Student: An arginine juts from a helix beside the edge of a beta sheet in our target, the protein component of bacterial ribonuclease P. What suits a site like this?

The target is: MHATKDDIKATSRLTQQAAFDSLRKTKIRWVSKGFALQAMQATTPSEQLGFCIIASKKTAKSAVLRNRMRRRLRAVALEILPHHAKSGMDYMVVARKDAPTLGIEELRRDMVWCLKRLDLLKDVS

The starting minibinder is: QVVNLVMDASDEYYDKLLAAADGEDEESERIIQRTIEKVMKARLAALNGDPSVKEIRDPEDGDIIRVVGISDQ

Here is the predicted structure of the unmutated complex.
């Protein structure tokens, strides 16, 4: 016997609320020099991995420097997260002021370190 | 498949977000939860190909999180 459409919809809302409440009680963020990494449970379980990069004018005063920072953080995230981070999660990278001036290798190591500290590294088989 | 977003927050909201990232009080948790909700809404809209995801405004505090780039690889 299958649940009705209304029952499925109500259950989905409750599941989403429970996930939000769990994230509020659990530390799932780590701050490094160039960014803060935060994770959240994806709303649709899948092999997919999602991320977003959040910045503002305060991260760099010039638009050119901000665009460079965004490209660098996106490149690091695209390299590190799909290969090293657990799936079924969405990741939020909050750019910090030092992101434009740090070396790319330092940003890579810091992102892997954040994943390790959060216990979000993939199991290697 | 990887879905990624690049987003800009207003400077005021960005300050709240950075301060909240280091904090463990109730206000910090509220700011983080609100940010997560905004990102989840934007991600769901991006996965559905919704062009309206370009700007997300919180009706209660008026903050704008603007999507700067979307990719599906």
């Amino acid at each position: 016997m299958h649940a009705t459409k209304d029952d499925i919809k109500a259950t989905s809302r409750l599941t989403q609320q429970a996930a939000f409440d769990s994230l509020r009680k659990t530390k799932i963020r780590w701050v490094s020099k160039g960014f803060a990494l935060q994770a959240m449970q994806a709303t649709t379980p899948s092999e997919q991995l999602g991320f977003c990069i959040i910045a503002s004018k305060k991260t760099a005063k010039s638009a050119v420097l901000r665009n460079r920072m965004r490209r660098r953080l996106r490149a690091v995230a695209l390299e590190i997260l799909p290969h090293h981070a657990k799936s079924g999660m969405d990741y939020m990278v909050v750019a910090r002021k030092d992101a434009p001036t740090l070396g790319i290798e330092e940003l890579r190591r810091d992102m892997v370190w954040c994943l390790k500290r959060l216990d979000l590294l993939k199991d290697v088989s | 498949q990887v879905v990624n977003l690049v987003m800009d927050a207003s400077d005021e909201y960005y300050d709240k977000l950075l301060a909240a990232a280091d904090g463990e009080d109730e206000e910090s948790e509220r700011i983080i939860q609100r940010t997560i909700e905004k990102v989840m809404k934007a991600r769901l809209a991006a996965l559905n190909g919704d062009p309206s995801v370009k700007e997300i405004r919180d009706p209660e505090d008026g903050d704008i999180i603007r999507v700067v780039g979307i990719s599906d690889q």

Tutor: That is the target's Arg70, which forms a salt bridge with binder Asp8. The binder's first strand extends the target's sheet, and two helices cover the sheet's face. All structures and binding outcomes here are computational estimates, not measurements. Each candidate is compared with the template, the best design so far.

Student: What does glutamine in place of Ile32 do in the binder's second helix?

Tutor: It scores far below the template. Isoleucine only grazes target Arg29 and Gln38, and the candidate cannot be placed reliably, so contacts don't explain the loss.

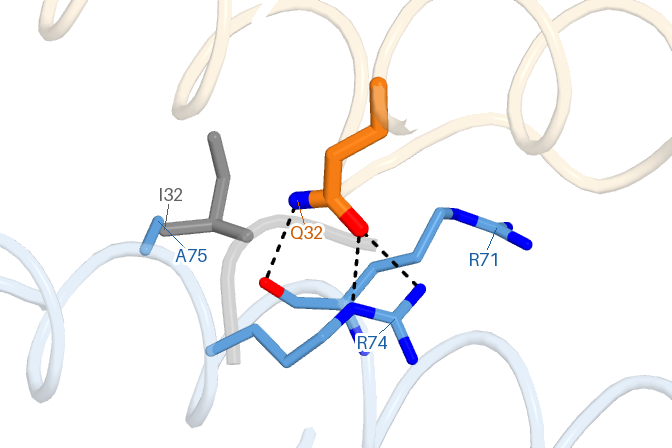
Glutamine (orange) in place of Ile32 (gray), with the old binder overlaid on the new pose and target Arg71, Arg74 and Ala75 in blue. The close-ups each come from a single predicted structure, whose polar contacts are dashed; the discussion ignores those that don't recur across predictions.

Student: And glycine in place of Asp11, in the first helix?

Tutor: Predicted binding is much weaker. Aspartate hydrogen-bonds to the backbone of target Lys57 and rests against Lys58. The new pose is uncertain, but glycine has no side chain for either job and may loosen the helix.

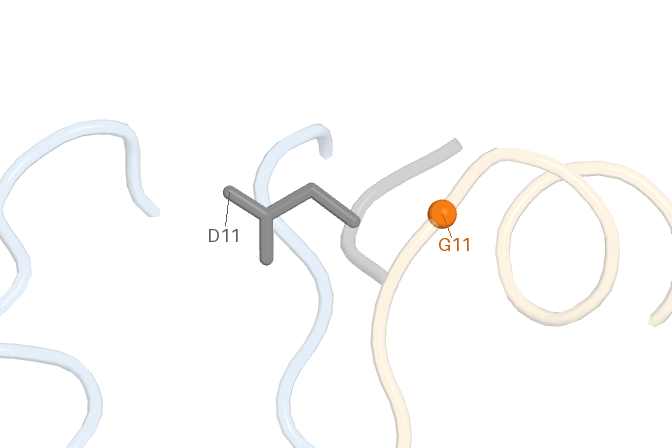
Glycine in place of Asp11, with the binders overlaid.

Student: What about proline in place of Asn4, in the first strand?

Tutor: It is predicted to diminish binding. Asparagine touches target Phe51 and hydrogen-bonds to Arg74. Proline yields no dependable pose; its ring may distort the strand that pairs with the target.

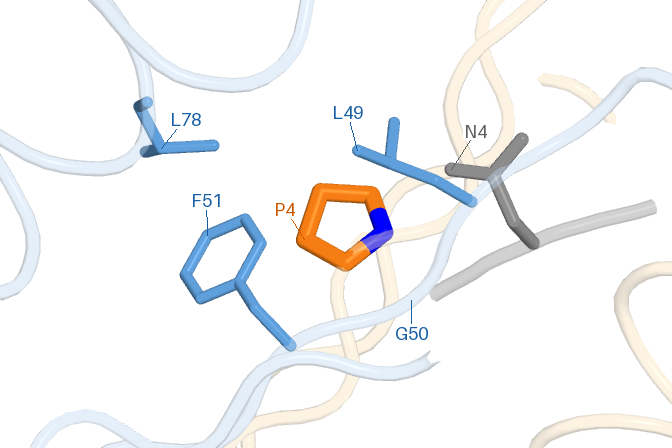
Proline in place of Asn4, overlaid near target Leu49, Phe51 and Leu78.

Student: Lysine in place of Val39, in the second helix?

Tutor: That candidate is predicted to bind far more weakly. Valine sits against Cys52 on the target's sheet. Lysine's placement is unresolved, but burying a charge there is probably costly.

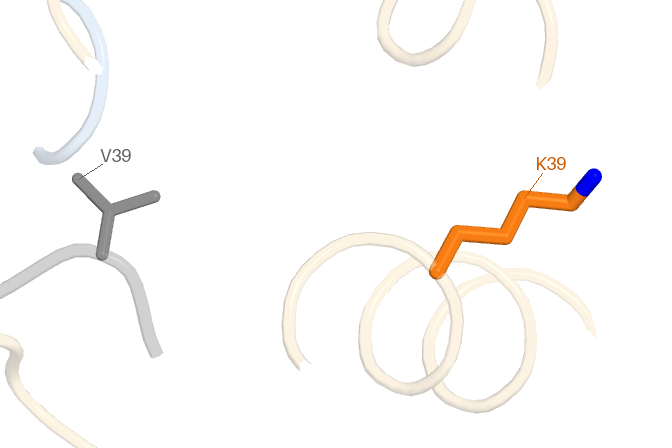
Lysine in place of Val39, with the binders overlaid.

Student: How does proline in place of Arg43 fare, further along that helix?

Tutor: It scores far lower. Arginine forms a salt bridge with target Asp90. Proline removes the charge and may kink the helix, though there is no trustworthy pose to separate these effects.

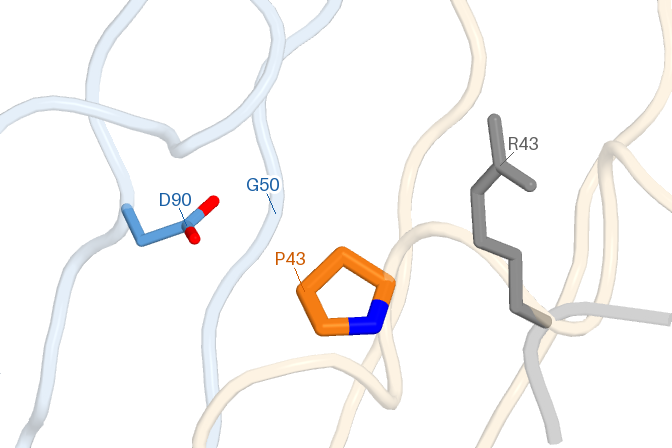
Proline in place of Arg43, overlaid near target Gly50 and Asp90.

Student: And tyrosine in place of Ile32?

Tutor: Predicted binding drops sharply. As with glutamine, no reliable complex emerges. Since isoleucine's target contacts are slight, its branched, nonpolar shape may matter to the binder's own fold.

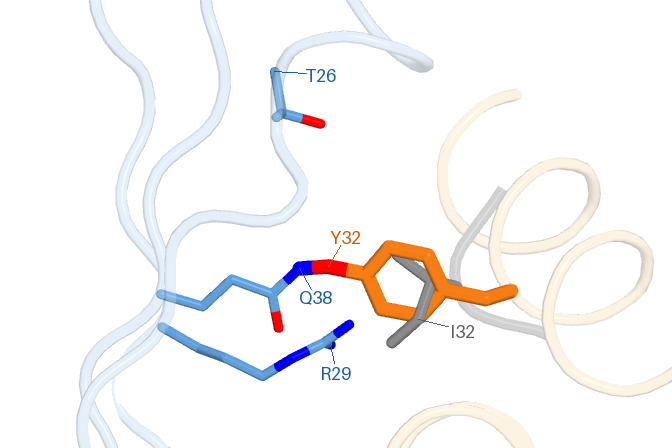
Tyrosine in place of Ile32, with target Thr26, Arg29 and Gln38.

Student: What of tyrosine in place of Glu24, in the loop between the helices?

Tutor: It falls far below the template. Glutamate forms a salt bridge with target Lys27, which neutral tyrosine cannot supply. That may contribute, but the new arrangement is uncertain.

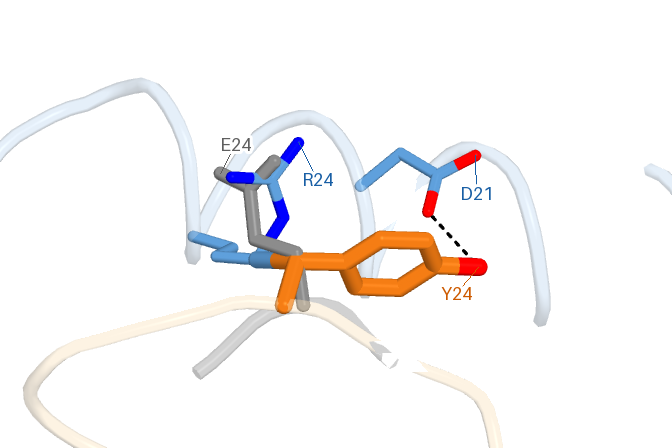
Tyrosine in place of Glu24, overlaid near target Asp21 and Arg24.

Student: Methionine in place of Ala21, in the first helix?

Tutor: This candidate is predicted to bind much more tightly and becomes the template. Alanine offers a backbone hydrogen bond to target Arg29. Methionine keeps it and lays its side chain against target Arg29, Ala36, Gln38 and Val94, so its flexible, nonpolar chain probably fills space over the sheet. Elsewhere, binder Val2 and Ile36 reach target Leu78 and Gln38 respectively, while binder Asp11 loses its bond to target Lys57.

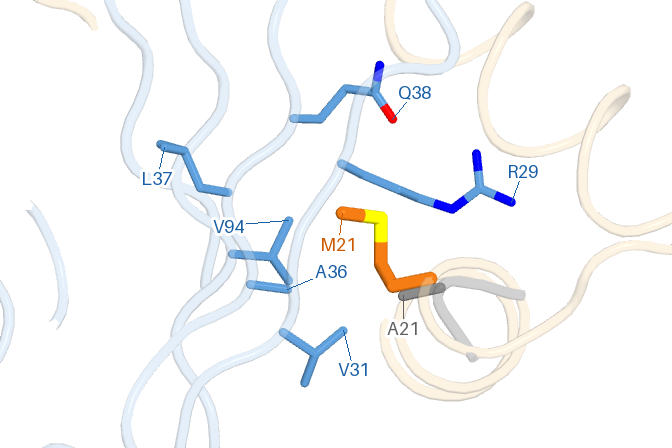
Methionine in place of Ala21, with target Arg29, Ala36, Gln38 and Val94.

Student: What about isoleucine in place of Val3, in the first strand?

Tutor: Predicted binding is essentially unchanged, so valine stays. Both residues hydrogen-bond through their backbone to target Leu49 and Phe51, which presumably leaves the extra carbon little to do.

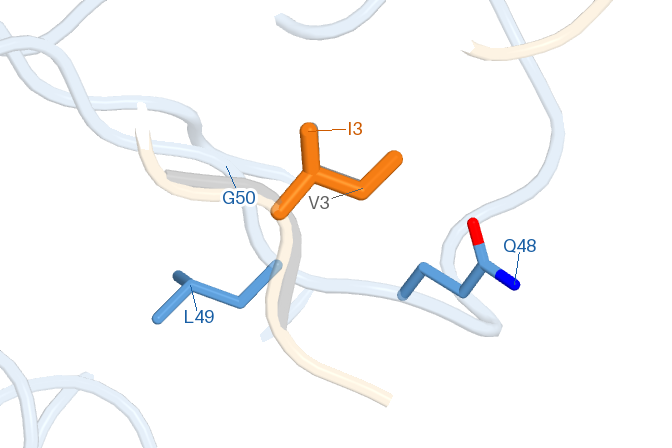
Isoleucine in place of Val3, with target Gln48, Leu49 and Gly50.

Student: And glutamate in place of Val6, on the same strand?

Tutor: It is predicted to boost binding greatly. In the template, valine only brushes target Cys52, Ile53 and Arg70. Glutamate lies along Arg70 and forms a salt bridge with it, and the backbone of binder Met7 gains a hydrogen bond to the same arginine. Pairing those charges seems to outweigh binder Val2 slipping off target Leu78. The template now carries both Glu6 and Met21.

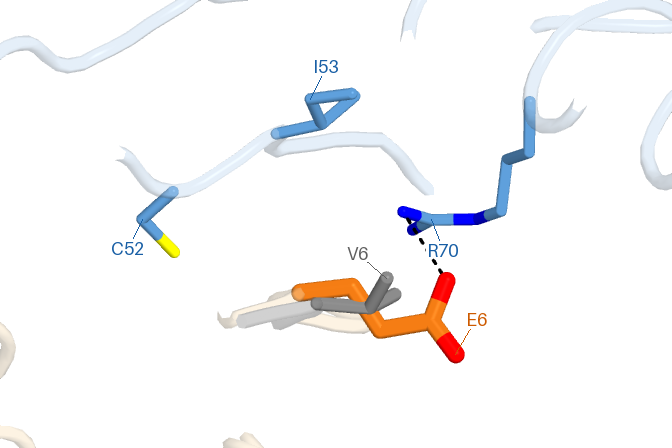
Glutamate in place of Val6, with target Cys52, Ile53 and Arg70.

Student: How about tryptophan in place of Glu24?

Tutor: It scores far below the template. Here glutamate merely skims target Arg29, and the candidate has no credible pose, so a lost salt bridge cannot explain it. Both aromatics tried here may disturb the loop, or remove negative charge useful near a basic surface.

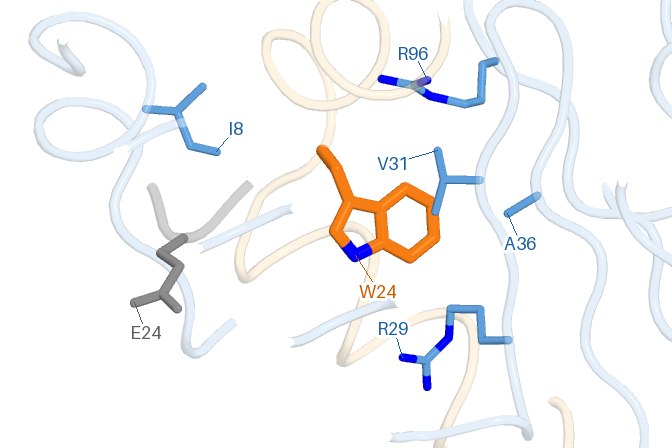
Tryptophan in place of Glu24, overlaid near target Arg29, Val31 and Arg96.

Student: Aspartate in place of Gly23, in that loop?

Tutor: The candidate is predicted to bind more weakly. The backbone hydrogen bond to target Arg29 survives, but binder Met21 loses contact with target Val94, and binder Arg66 approaches the like charge of target Arg70. Glycine may permit a turn that aspartate strains.

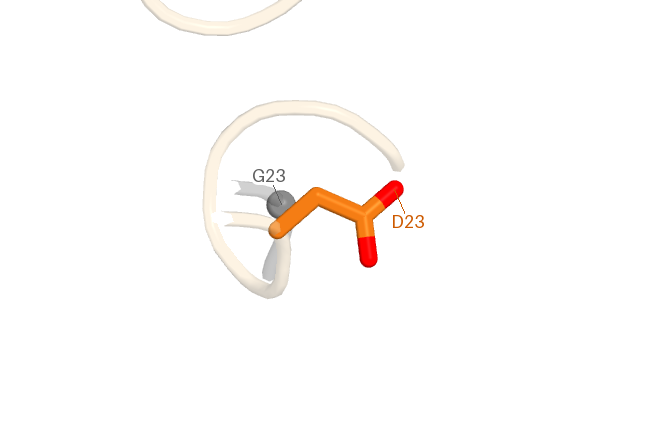
Aspartate in place of Gly23 on the binder.

Student: What does arginine in place of Ala20 do in the first helix?

Tutor: It is predicted to diminish binding severely. Alanine hardly reaches target Arg29. A long, positive side chain could crowd or repel that residue, but the pose is too uncertain to tell.

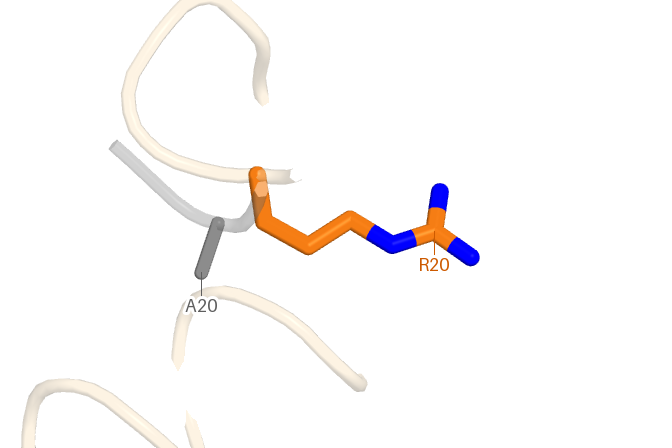
Arginine in place of Ala20 on the binder.

Student: Tryptophan in place of Leu17, in the same helix?

Tutor: That substitution scores far lower. Leucine nestles against target Ile54 and Val94. Tryptophan keeps Val94, reaches target Arg29, Val31 and Ala36, and hydrogen-bonds to Gln38, but leaves Ile54. Binder Asp11 also loses its contacts with target Ser56 and the side of Lys58, and binder Tyr14 comes off target Ala55. The large ring probably displaces the helix, at a cost that new salt bridges from the first strand don't repay.

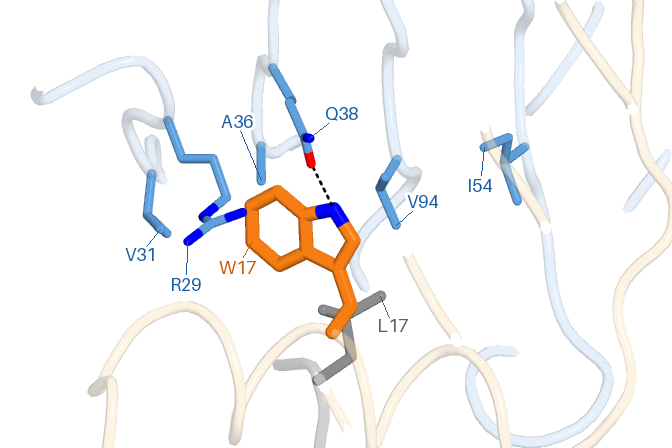
Tryptophan in place of Leu17, with target Arg29, Gln38, Ile54 and Val94.

Student: And leucine in place of Ala9, just after the first strand?

Tutor: It scores below the template. The backbone pairing with target Ala55 persists, leucine adds contact with target Ile54, and binder Glu6 gains a salt bridge to target Arg74. Binder Leu47 does lose touch with target Gln48, but the contacts don't clearly explain the decline.

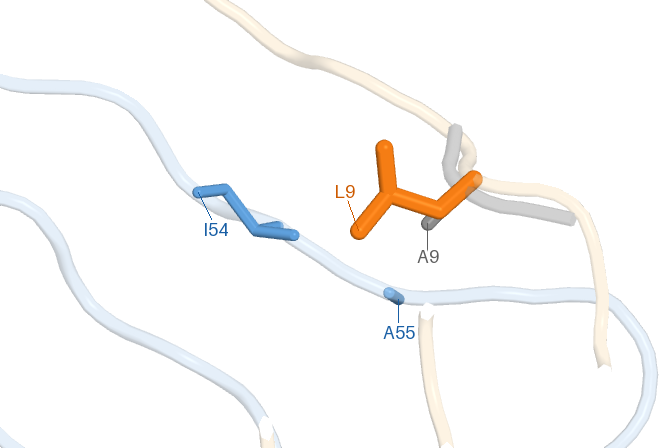
Leucine in place of Ala9, with target Ile54 and Ala55.

Student: What about tyrosine in place of Asp8, in the first strand?

Tutor: It is predicted to bind much more weakly. Tyrosine leans on target Lys57 and Arg70 but gives up aspartate's salt bridge to Arg70. Hydrogen bonds also vanish from binder Met7, Asp11 and Tyr14 to target Arg70, Lys58 and Thr59 respectively. Although binder Glu6 gains a bridge to target Arg74, an aromatic ring seems a poor exchange for this charge.

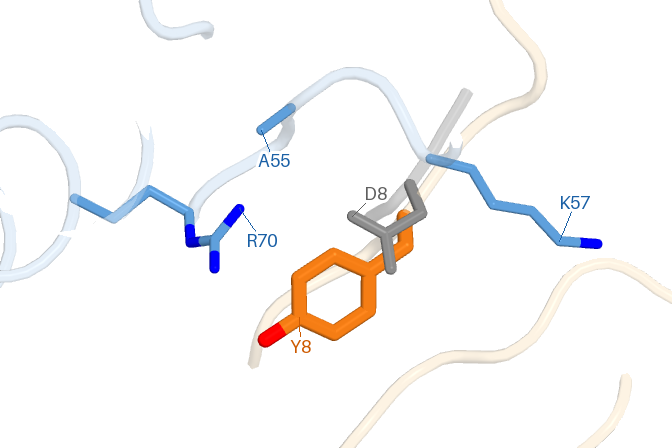
Tyrosine in place of Asp8, with target Ala55, Lys57 and Arg70.

Student: Which design comes out best?

Tutor: The one with methionine in place of Ala21 and glutamate in place of Val6. It scores far above the start, and its interface is predicted with confidence.

Its sequence is: QVVNLEMDASDEYYDKLLAAMDGEDEESERIIQRTIEKVMKARLAALNGDPSVKEIRDPEDGDIIRVVGISDQ

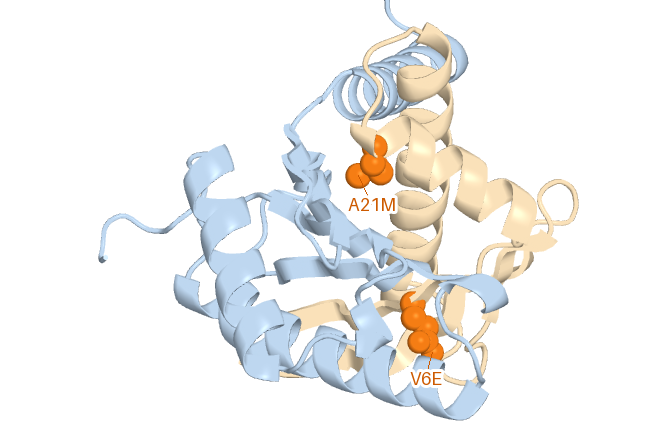
The final complex, with the target pale blue, the binder pale orange, and binder Glu6 and Met21 as orange spheres.

Student: So what does this target want from a binder?

Tutor: The predictions favor a first strand whose backbone pairs with target Leu49, Phe51, Ile53 and Ala55, with acidic side chains at binder positions 6 and 8 meeting target Arg70. Over the sheet they favor nonpolar side chains of fitting size: binder Leu17 and Met21 by target Val94, binder Val39 against target Cys52, and isoleucine at position 32. Around that core, binder Asp11 and Tyr14 hold the target's stretch from Ser56 to Thr59, though Tyr14 is never varied, and binder Arg43 pairs with target Asp90.

They disfavor proline at binder positions 4 and 43, glycine at 11, positive charge at 20 or 39, and aromatic rings at 8, 17, 24 or 32. They also prefer the small Ala9 and Gly23 to the replacements tried. In these models, added contact seems to help when it leaves the helices seated and the key charges paired.